The binder, a nanobody, covers a patch of the target built from helices, strands and the loops between them. Much of the patch is oily or made of small side chains, but it also offers an acidic residue, a few polar side chains and stretches of reachable backbone. The target is TusB, a sulfurtransferase complex subunit from Candidatus Methylospira mobilis. Every structure and every outcome described here comes from computation; none has been measured in a laboratory.

Target sequence: MSTLHLLSQPQALEACLSRAEEGDVVLILGAGALVCRHPEKCATRINLQWRVMRDALEMHGITEARLPHSLQCIDYAAFVDLAAAASRCLSWF

Starting nanobody: QVQLQESGGGLVQPGGSLRLSCAASGSIFRIIMIGWYRQPPGKQREWVATILINGKEIYADSVKGRFAISRDNAKNTVYLQMNDLKPEDTAVYYCNAISPRSDSWGQGTQVTVSS

Predicted starting complex, target first:
């Protein structure tokens, strides 16, 4: 079973991480991209699949090239594919 | 910006049915999914069901077989048909729209299942 966690606000990161299990996907969108300015927690939880929307990075002026390799930047089509593959979708805000 | 308006809540007896509506307006062209969440009295908000832009429907185990999510693209509206309602389904039901740049929440609609 795989859960897609949708992180749209930076202050919801800890709640999301408390529920996230090995192999789950954390997709960062919207204002959640602010966590990417200090991505240490993303780099620490290597048992999770980390994704961030390119649109969200652009909104907040965050340079994709400076992100850790574990935090994969994706586009709209990949988002749709992740959502279609998930058995649960949980929104964290 | 996406605005969401829920409607269709109310008081119903156990075993009854209700249909909730979530009307979306504004910048809706990038919405990937619309979901229903609920917050029971004194409890945290919990996920109920999601419909994706490609039409895939995903349900929480607690509602599978009783609830059905659907979409009318002409009206930009998502519905939650709730059948065989039980007292534990009592909650404020919220719709949520997810796009690459943001998420949006409605104001909620109260569903009360009581004899």
């Amino acid at each position: 079973m795989s859960t897609l966690h949708l992180l749209s606000q930076p202050q919801a990161l800890e709640a999301c991480l408390s529920r996230a299990e090995e192999g789950d996907v954390v997709l960062i969108l919207g204002a959640g991209a602010l966590v990417c300015r200090h991505p240490e927690k993303c780099a620490t939880r290597i048992n999770l699949q980390w994704r961030v929307m390119r649109d969200a990075l652009e909104m907040h002026g965050i340079t994709e090239a400076r992100l850790p390799h574990s935090l994969q930047c994706i586009d709209y089509a990949a988002f749709v594919d992740l959502a279609a593959a998930a058995s649960r979708c949980l929104s964290w805000f | 910006q996406v605005q969401l308006q829920e409607s269709g809540g109310g008081l119903v007896q156990p075993g009854g049915s209700l249909r909730l509506s979530c009307a979306a307006s504004g910048s809706i062209f990038r919405i990937i999914m619309i979901g229903w969440y609920r917050q029971p009295p004194g409890k945290q908000r919990e996920w109920v069901a999601t419909i994706l832009i490609n039409g895939k429907e995903i349900y929480a185990d607690s509602v599978k077989g009783r609830f059905a999510i659907s979409r009318d693209n002409a009206k930009n509206t998502v519905y939650l048909q709730m059948n065989d309602l039980k007292p534990e389904d009592t909650a404020v039901y919220y719709c949520n729209a997810i796009s690459p740049r943001s998420d949006s929440w409605g104001q909620g609609t109260q569903v009360t299942v009581s004899s």

Residues are numbered sequentially along each chain, not by an antibody scheme. In the starting model, the binder's CDR1 lies over target Tyr76, Phe79 and Val80, with binder Arg30 forming a salt bridge to target Asp55. CDR2 runs along target Ala83, Ala84 and Ser87. CDR3 reaches target Leu6, Ser8, Met53 and Met59, while framework residues Tyr37, Arg45, Trp47 and Trp105 cover the strand around target Leu90 and Ser91, and Phe93 beyond it. The template is the best design so far, and each variant is compared with it.

## Variant 1: Ile32→Thr and Lys56→Ser

In CDR1, Ile32 lies against target Tyr76, Phe79 and Val80. In CDR2, the Lys56 side chain hydrogen-bonds to the backbone of target Ala84. What happens when both become small and polar?

Prediction: the variant scores below the template, which stays unchanged. The model settles on no reliable placement for either new residue, so new contacts can't be read. Thr32 is more polar than Ile, which may suit the oily CDR1 site less well, but the pair leaves the blame unassigned.

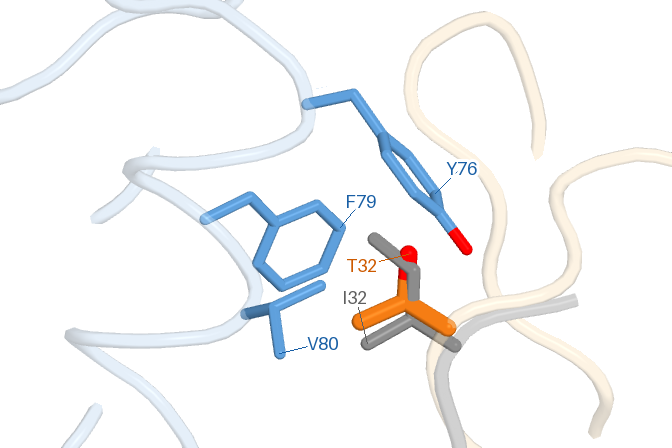
Close-up of Ile32→Thr with target Tyr76, Phe79 and Val80; old side chain gray, new one orange, target blue. These views use one predicted model apiece and draw its polar contacts as dashes; only those that persist from model to model count as bonds in the text.

## Variant 2: Asn96→Ile and Pro100→Tyr

Both residues are in CDR3. Asn96 has only slight contact with target Ser91, while Pro100 rests against target Met53, Asp55 and Tyr76. Does more bulk help here?

Prediction: this variant is expected to be a weaker binder, and the template stands. Again the modelled placement is too uncertain to give contacts. Tyr is much larger than Pro and may crowd the site, though Asn96→Ile could equally be responsible.

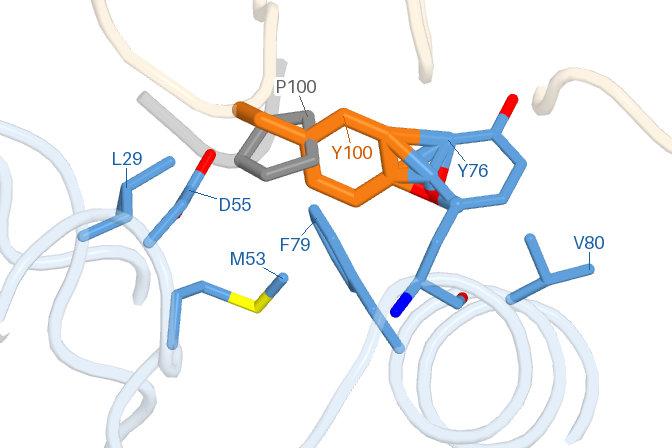
Close-up of Pro100→Tyr with target Leu29, Met53, Asp55, Tyr76, Phe79 and Val80.

## Variant 3: Ile53→Leu and Ile58→Leu

These CDR2 residues touch target Val80 and Ser87, respectively. Both edits keep the size and oiliness and change only the branching. Does shape alone matter?

Prediction: the variant scores level with the template, so neither edit is carried forward. Leu58 still covers Ser87, but Leu53 leaves Val80 for a faint touch on Tyr76. Binder Arg30 also loses its contact with Tyr76, and Leu52 its contact with Ala84. Similar size and oiliness probably keep the overall balance.

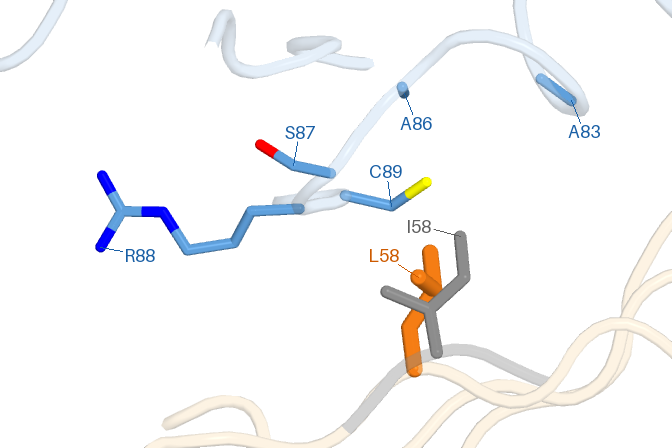
Close-up of Ile58→Leu with target Ala83, Ala86, Ser87, Arg88 and Cys89.

## Variant 4: Arg101→Gly

Arg101, in CDR3, lies against target Asp55 and Met59. Can the design spare this long, positive side chain?

Prediction: no; the variant scores below the template, and Arg101 stays. The new pose is unreliable, so its contacts remain unknown. The likely reason is that Gly has neither the positive charge to complement Asp55 nor the length to cover Met59.

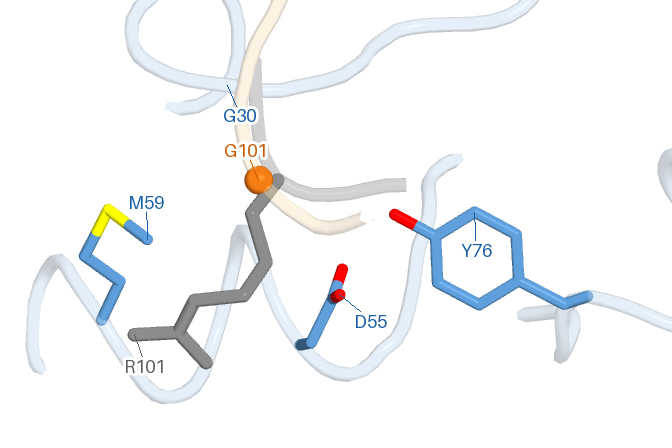
Close-up of Arg101→Gly with target Gly30, Asp55, Met59 and Tyr76.

## Variant 5: Ile32→Val

CDR1 residue 32 is tried again, this time with a slightly smaller oily side chain. Ile32 touches target Tyr76, Phe79 and Val80. Is the trim tolerated?

Prediction: the variant scores above the template, and Val32 is carried forward. It keeps all three contacts, while binder Tyr37 loses its packing against target Ser91. The contacts therefore don't explain the gain; they show only that Val still suits this oily site.

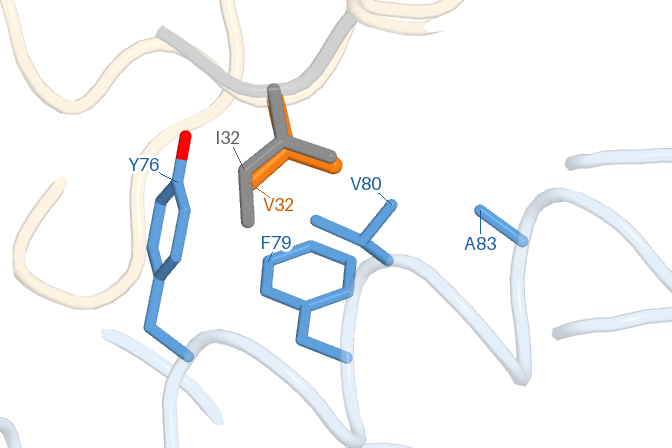
Close-up of Ile32→Val with target Tyr76, Phe79, Val80 and Ala83.

## Variant 6: Met33→Leu and Leu52→Ile

Met33, in CDR1, contacts target Leu6, Phe79 and Cys89. Leu52, in CDR2, contacts target Ala83 and Ala84. What do two oily-for-oily exchanges do?

Prediction: this is expected to be a much stronger binder, and both edits join the template. Yet the contacts shrink: Leu33 keeps only Leu6, and Ile52 only Ala83. They offer no explanation for the gain, which belongs to the pair.

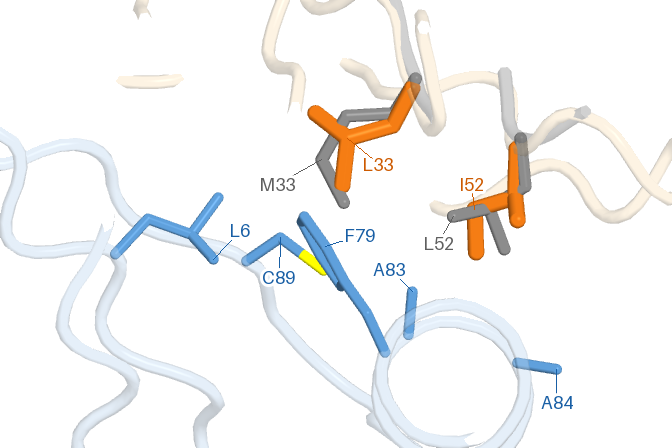
Close-up of Met33→Leu and Leu52→Ile with target Leu6, Phe79, Ala83, Ala84 and Cys89.

## Variant 7: Leu33→Ile

Leu33 now sits against target Leu6. Ile has the same atoms, branched differently. Are the two interchangeable in CDR1?

Prediction: the variant scores below the template, so Leu33 remains. Ile33 actually gains contact with Phe79 and Ala83, binder Thr50 reaches Cys89, and Pro100 reaches Phe79. More contacts do not bring a better score here, and the contact pattern doesn't say why.

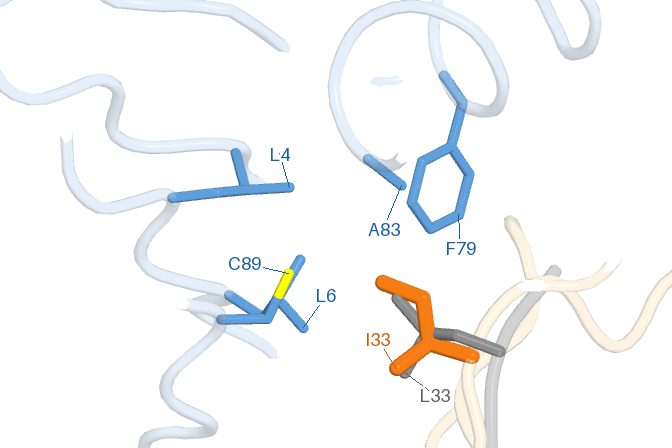
Close-up of Leu33→Ile with target Leu4, Leu6, Phe79, Ala83 and Cys89.

## Variant 8: Ile58→Gln

At the end of CDR2, Ile58 rests on target Ser87, near exposed backbone. Does a polar amide do better than an oily side chain?

Prediction: the variant is expected to be a stronger binder, and Gln58 is carried forward. Its side chain hydrogen-bonds to the backbone of target Ala83, Ala86 and Cys89 while lying against Ser87 and Arg88. Binder Leu33 also gains contact with Cys89. The likely reason is that Gln can hydrogen-bond through its side chain, whereas Ile cannot.

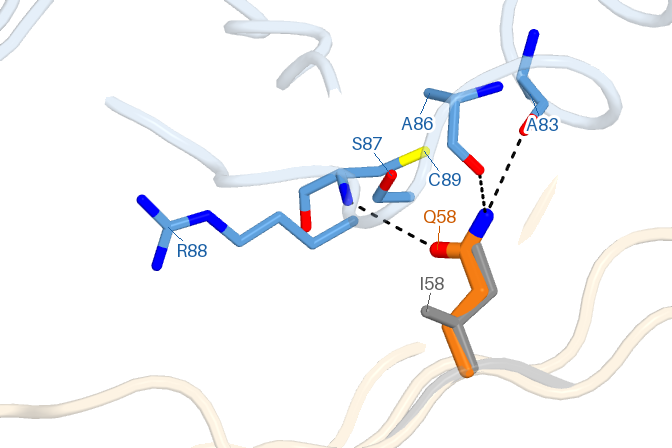
Close-up of Ile58→Gln with target Ala83, Ala86, Ser87, Arg88 and Cys89.

## Variant 9: Asn54→Gln

Asn54, in CDR2, just grazes target Ala84. Gln carries the same amide on a longer side chain. Is the extra reach useful?

Prediction: the variant ties with the template, and Asn54 stays. Gln54 does settle more firmly against Ala84, but it forms no hydrogen bond. A little extra contact with so small a residue probably adds little.

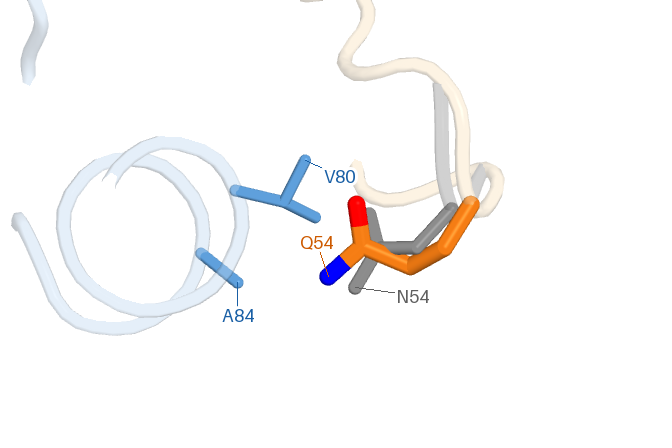
Close-up of Asn54→Gln with target Val80 and Ala84.

## Variant 10: Arg30→Gly and Ile52→Val

Arg30, in CDR1, forms the salt bridge to target Asp55; Ile52, in CDR2, touches target Ala83. What does it cost to remove the charge and trim the oily residue?

Prediction: little overall, as the variant scores about even with the template, which is kept. Gly30 only brushes Tyr76, Val52 still covers Ala83, and binder Lys56 loses a hydrogen bond to the backbone of Ala86. Losing the salt bridge might be offset by the other edit; the pair cannot tell us.

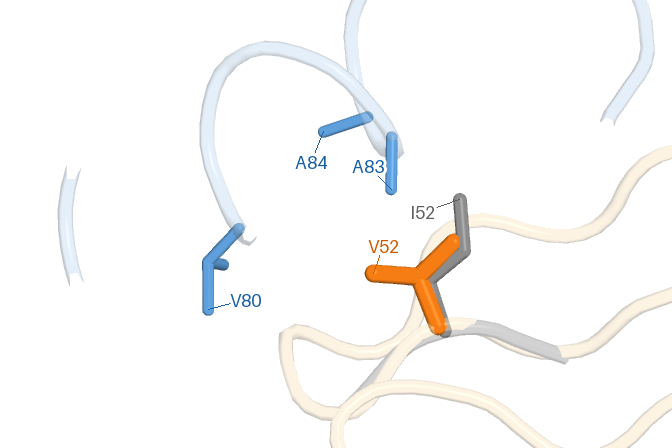
Close-up of Ile52→Val with target Val80, Ala83 and Ala84.

## Variant 11: Ile31→Val and Asp103→Tyr

Ile31, in CDR1, uses its backbone to hydrogen-bond to target Tyr76. Asp103, in CDR3, hydrogen-bonds to target Ser8. Could a large aromatic at 103 gain more?

Prediction: the variant scores far below the template, and neither edit is kept. Tyr103 does reach Ser8, Gln9 and Phe93, with a hydrogen bond to Gln9. Elsewhere, Val31 loses steady contact, the Arg30–Asp55 salt bridge disappears, and so do Ile98's contact with Leu29 and Pro100's backbone hydrogen bond with Gly30. The bulk of Tyr103 may disturb its surroundings, but the edits are not separated.

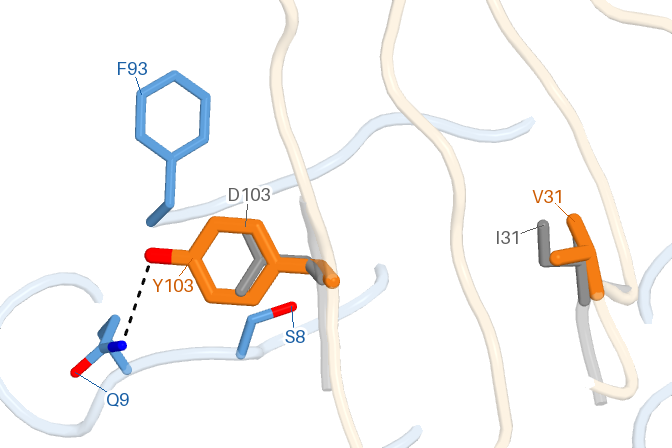
Close-up of Asp103→Tyr and Ile31→Val with target Ser8, Gln9 and Phe93.

## Variant 12: Ser102→Pro

Ser102, in CDR3, makes only light contact with target Leu29 and Gly30. Is such a position free to change?

Prediction: not to Pro; this is expected to be a much weaker binder, and Ser102 stays. Pro102 has no steady contact, and hydrogen bonds from binder Ile31 to Tyr76 and from Asn96 to Ser91 are lost, as is the Arg30–Asp55 salt bridge. Pro is rigid, so it may alter the loop's shape.

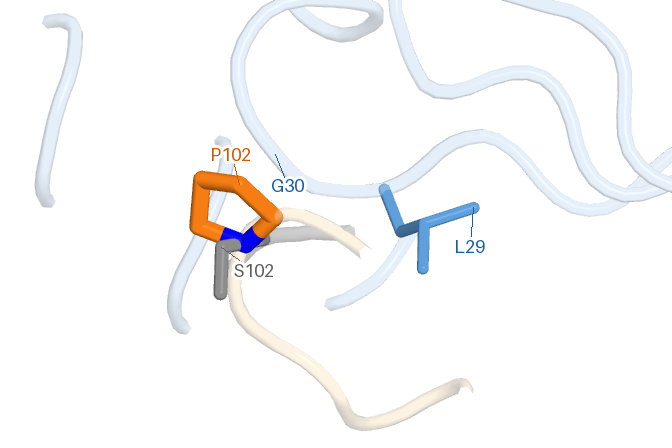
Close-up of Ser102→Pro with target Leu29 and Gly30.

## Variant 13: Leu33→Pro

In the current template, Leu33 touches target Leu6 and Cys89. Pro is also nonpolar. Is that enough?

Prediction: no; the variant scores far below the template, and Leu33 stays. No trustworthy pose emerges. Pro's rigid ring probably suits this CDR1 position poorly, despite being nonpolar.

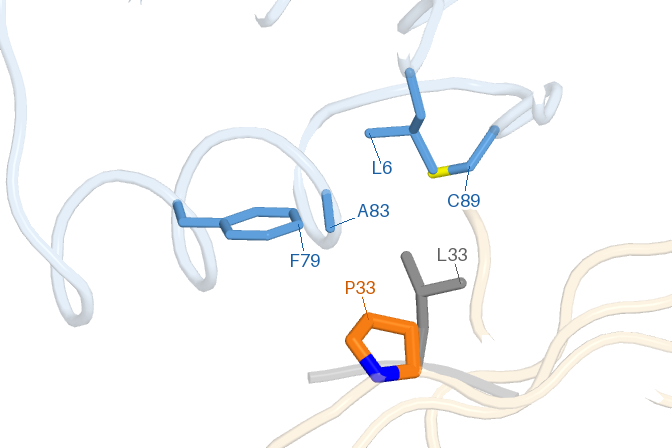
Leu33→Pro laid onto the earlier design's pose, with target Leu6, Phe79, Ala83 and Cys89.

## Variant 14: Ile98→Val and Asp103→Ala

In CDR3, Ile98 covers target Leu6, Leu29 and Phe79, while Asp103 hydrogen-bonds to target Ser8. What follows from trimming both?

Prediction: the variant scores above the template, and both edits are carried forward. Val98 keeps all its contacts. Ala103 gives up the hydrogen bond and only skims Ser8, Leu29 and Ser91. The contacts don't account for the gain, and the credit can't be divided.

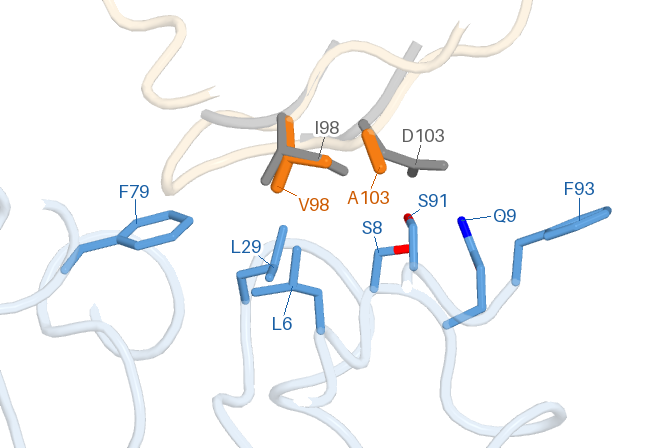
Close-up of Ile98→Val and Asp103→Ala with target Leu6, Ser8, Gln9, Leu29, Phe79, Ser91 and Phe93.

## Variant 15: Val32→Ile and Asn96→Ala

Val32 touches target Tyr76, Phe79 and Val80. Asn96 now hydrogen-bonds to target Ser91. What if the first regrows and the second loses its amide?

Prediction: the variant is expected to be a much weaker binder, and the template holds. Ile32 keeps the same contacts, but Ala96 has no steady one. Binder Tyr37 swaps its packing on Ser91 for a hydrogen bond, and Pro100 loses its backbone bond with Gly30. Ala's inability to hydrogen-bond through its side chain is a plausible cause, though not an isolated one.

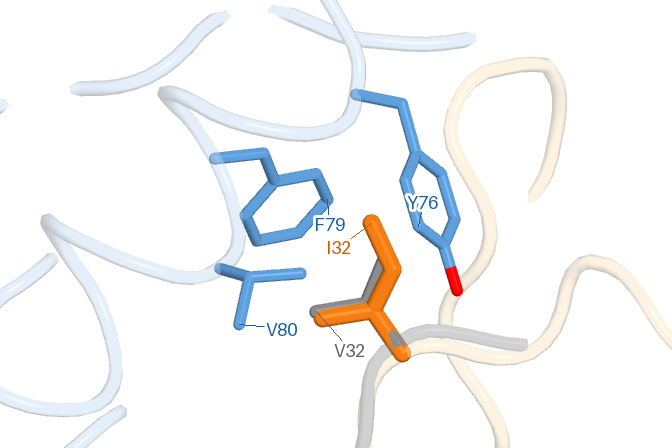
Close-up of Val32→Ile with target Tyr76, Phe79 and Val80.

## Variant 16: Phe29→Leu and Val32→Tyr

Both are in CDR1. Phe29 lightly touches target Tyr76; Val32 covers Tyr76, Phe79 and Val80. Would an aromatic at 32 serve better?

Prediction: the variant scores far below the template, which is retained. Tyr32 loses Val80, and Leu29 has no steady contact. Binder Leu33 gains Phe79, but Arg30 loses both Asp55 and Tyr76, and Pro100 loses Asp55. Tyr32 may be too bulky here, though Phe29→Leu could contribute.

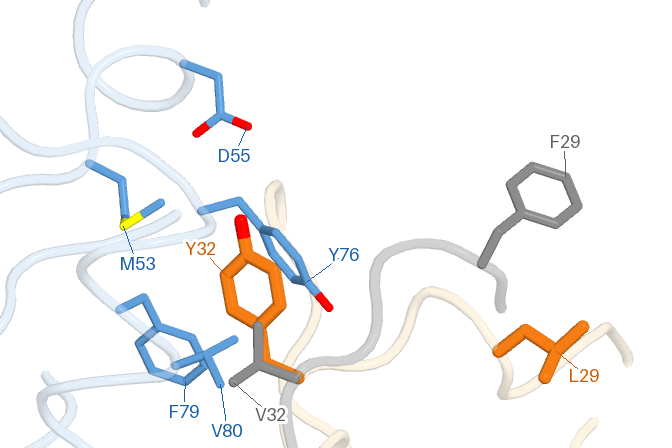
Close-up of Val32→Tyr and Phe29→Leu with target Met53, Asp55, Tyr76, Phe79 and Val80.

## Variant 17: Ile52→Glu and Ile53→Val

These CDR2 neighbors touch target Ala83 and Val80, respectively. Can residue 52 carry a negative charge?

Prediction: the variant scores far below the template, so both Ile residues stay. Glu52 still meets Ala83 and Val53 still meets Val80, but Tyr37 loses its packing on Ser91 and Gln58 a hydrogen bond to the Ala83 backbone. A charge beside nonpolar Ala83 is probably unfavorable, although the edits came together.

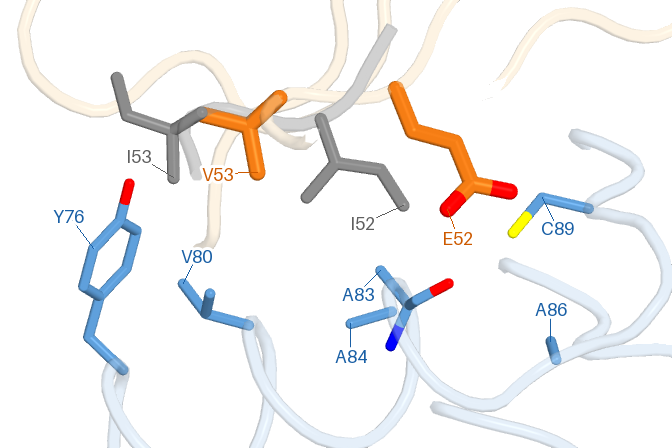
Close-up of Ile52→Glu and Ile53→Val with target Tyr76, Val80, Ala83, Ala84, Ala86 and Cys89.

## The final design and its lessons

The best design overall is the template from variant 14. It carries Val32, Leu33, Ile52, Gln58, Val98 and Ala103, and is expected to be a much stronger binder than the starting nanobody.

Final nanobody: QVQLQESGGGLVQPGGSLRLSCAASGSIFRIVLIGWYRQPPGKQREWVATIIINGKEQYADSVKGRFAISRDNAKNTVYLQMNDLKPEDTAVYYCNAVSPRSASWGQGTQVTVSS

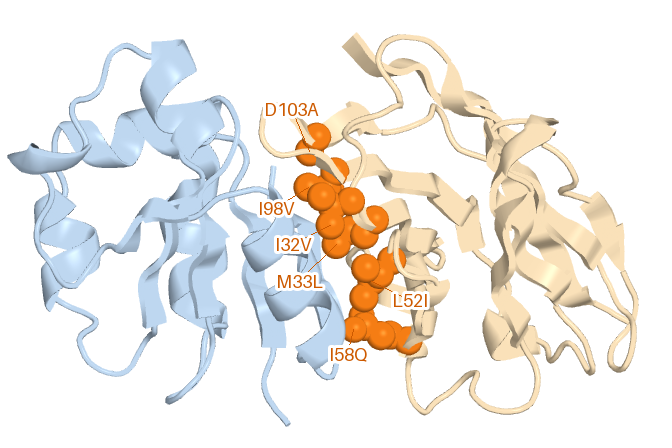
The whole final complex, target pale blue and binder pale orange, with side chains that differ from the start as orange spheres.

The predictions favor a compact, oily CDR1 against target Tyr76, Phe79 and Val80: Val at 32, and Leu at 33 rather than Ile or Pro. In CDR2, they favor nonpolar residues at 52 and 53, facing Ala83 and Val80, and Gln at 58, where its side chain can hydrogen-bond to target backbone. In CDR3, Arg101 is worth keeping beside Asp55 and Met59, and Ser102 should not become Pro. Val98 and Ala103 work well together, even without the old hydrogen bond to Ser8.

Other lessons are less certain. Asn96 and Pro100 look worth keeping, but their edits were never tested alone. Arg30's salt bridge appears in the final model, yet the variant lacking it, which also had Val52, held level. The predictions advise against bulky Tyr at 32, 100 or 103 and a charge at 52, though each came with another edit. Finally, counting contacts is a poor guide: some of the better-scoring variants made fewer.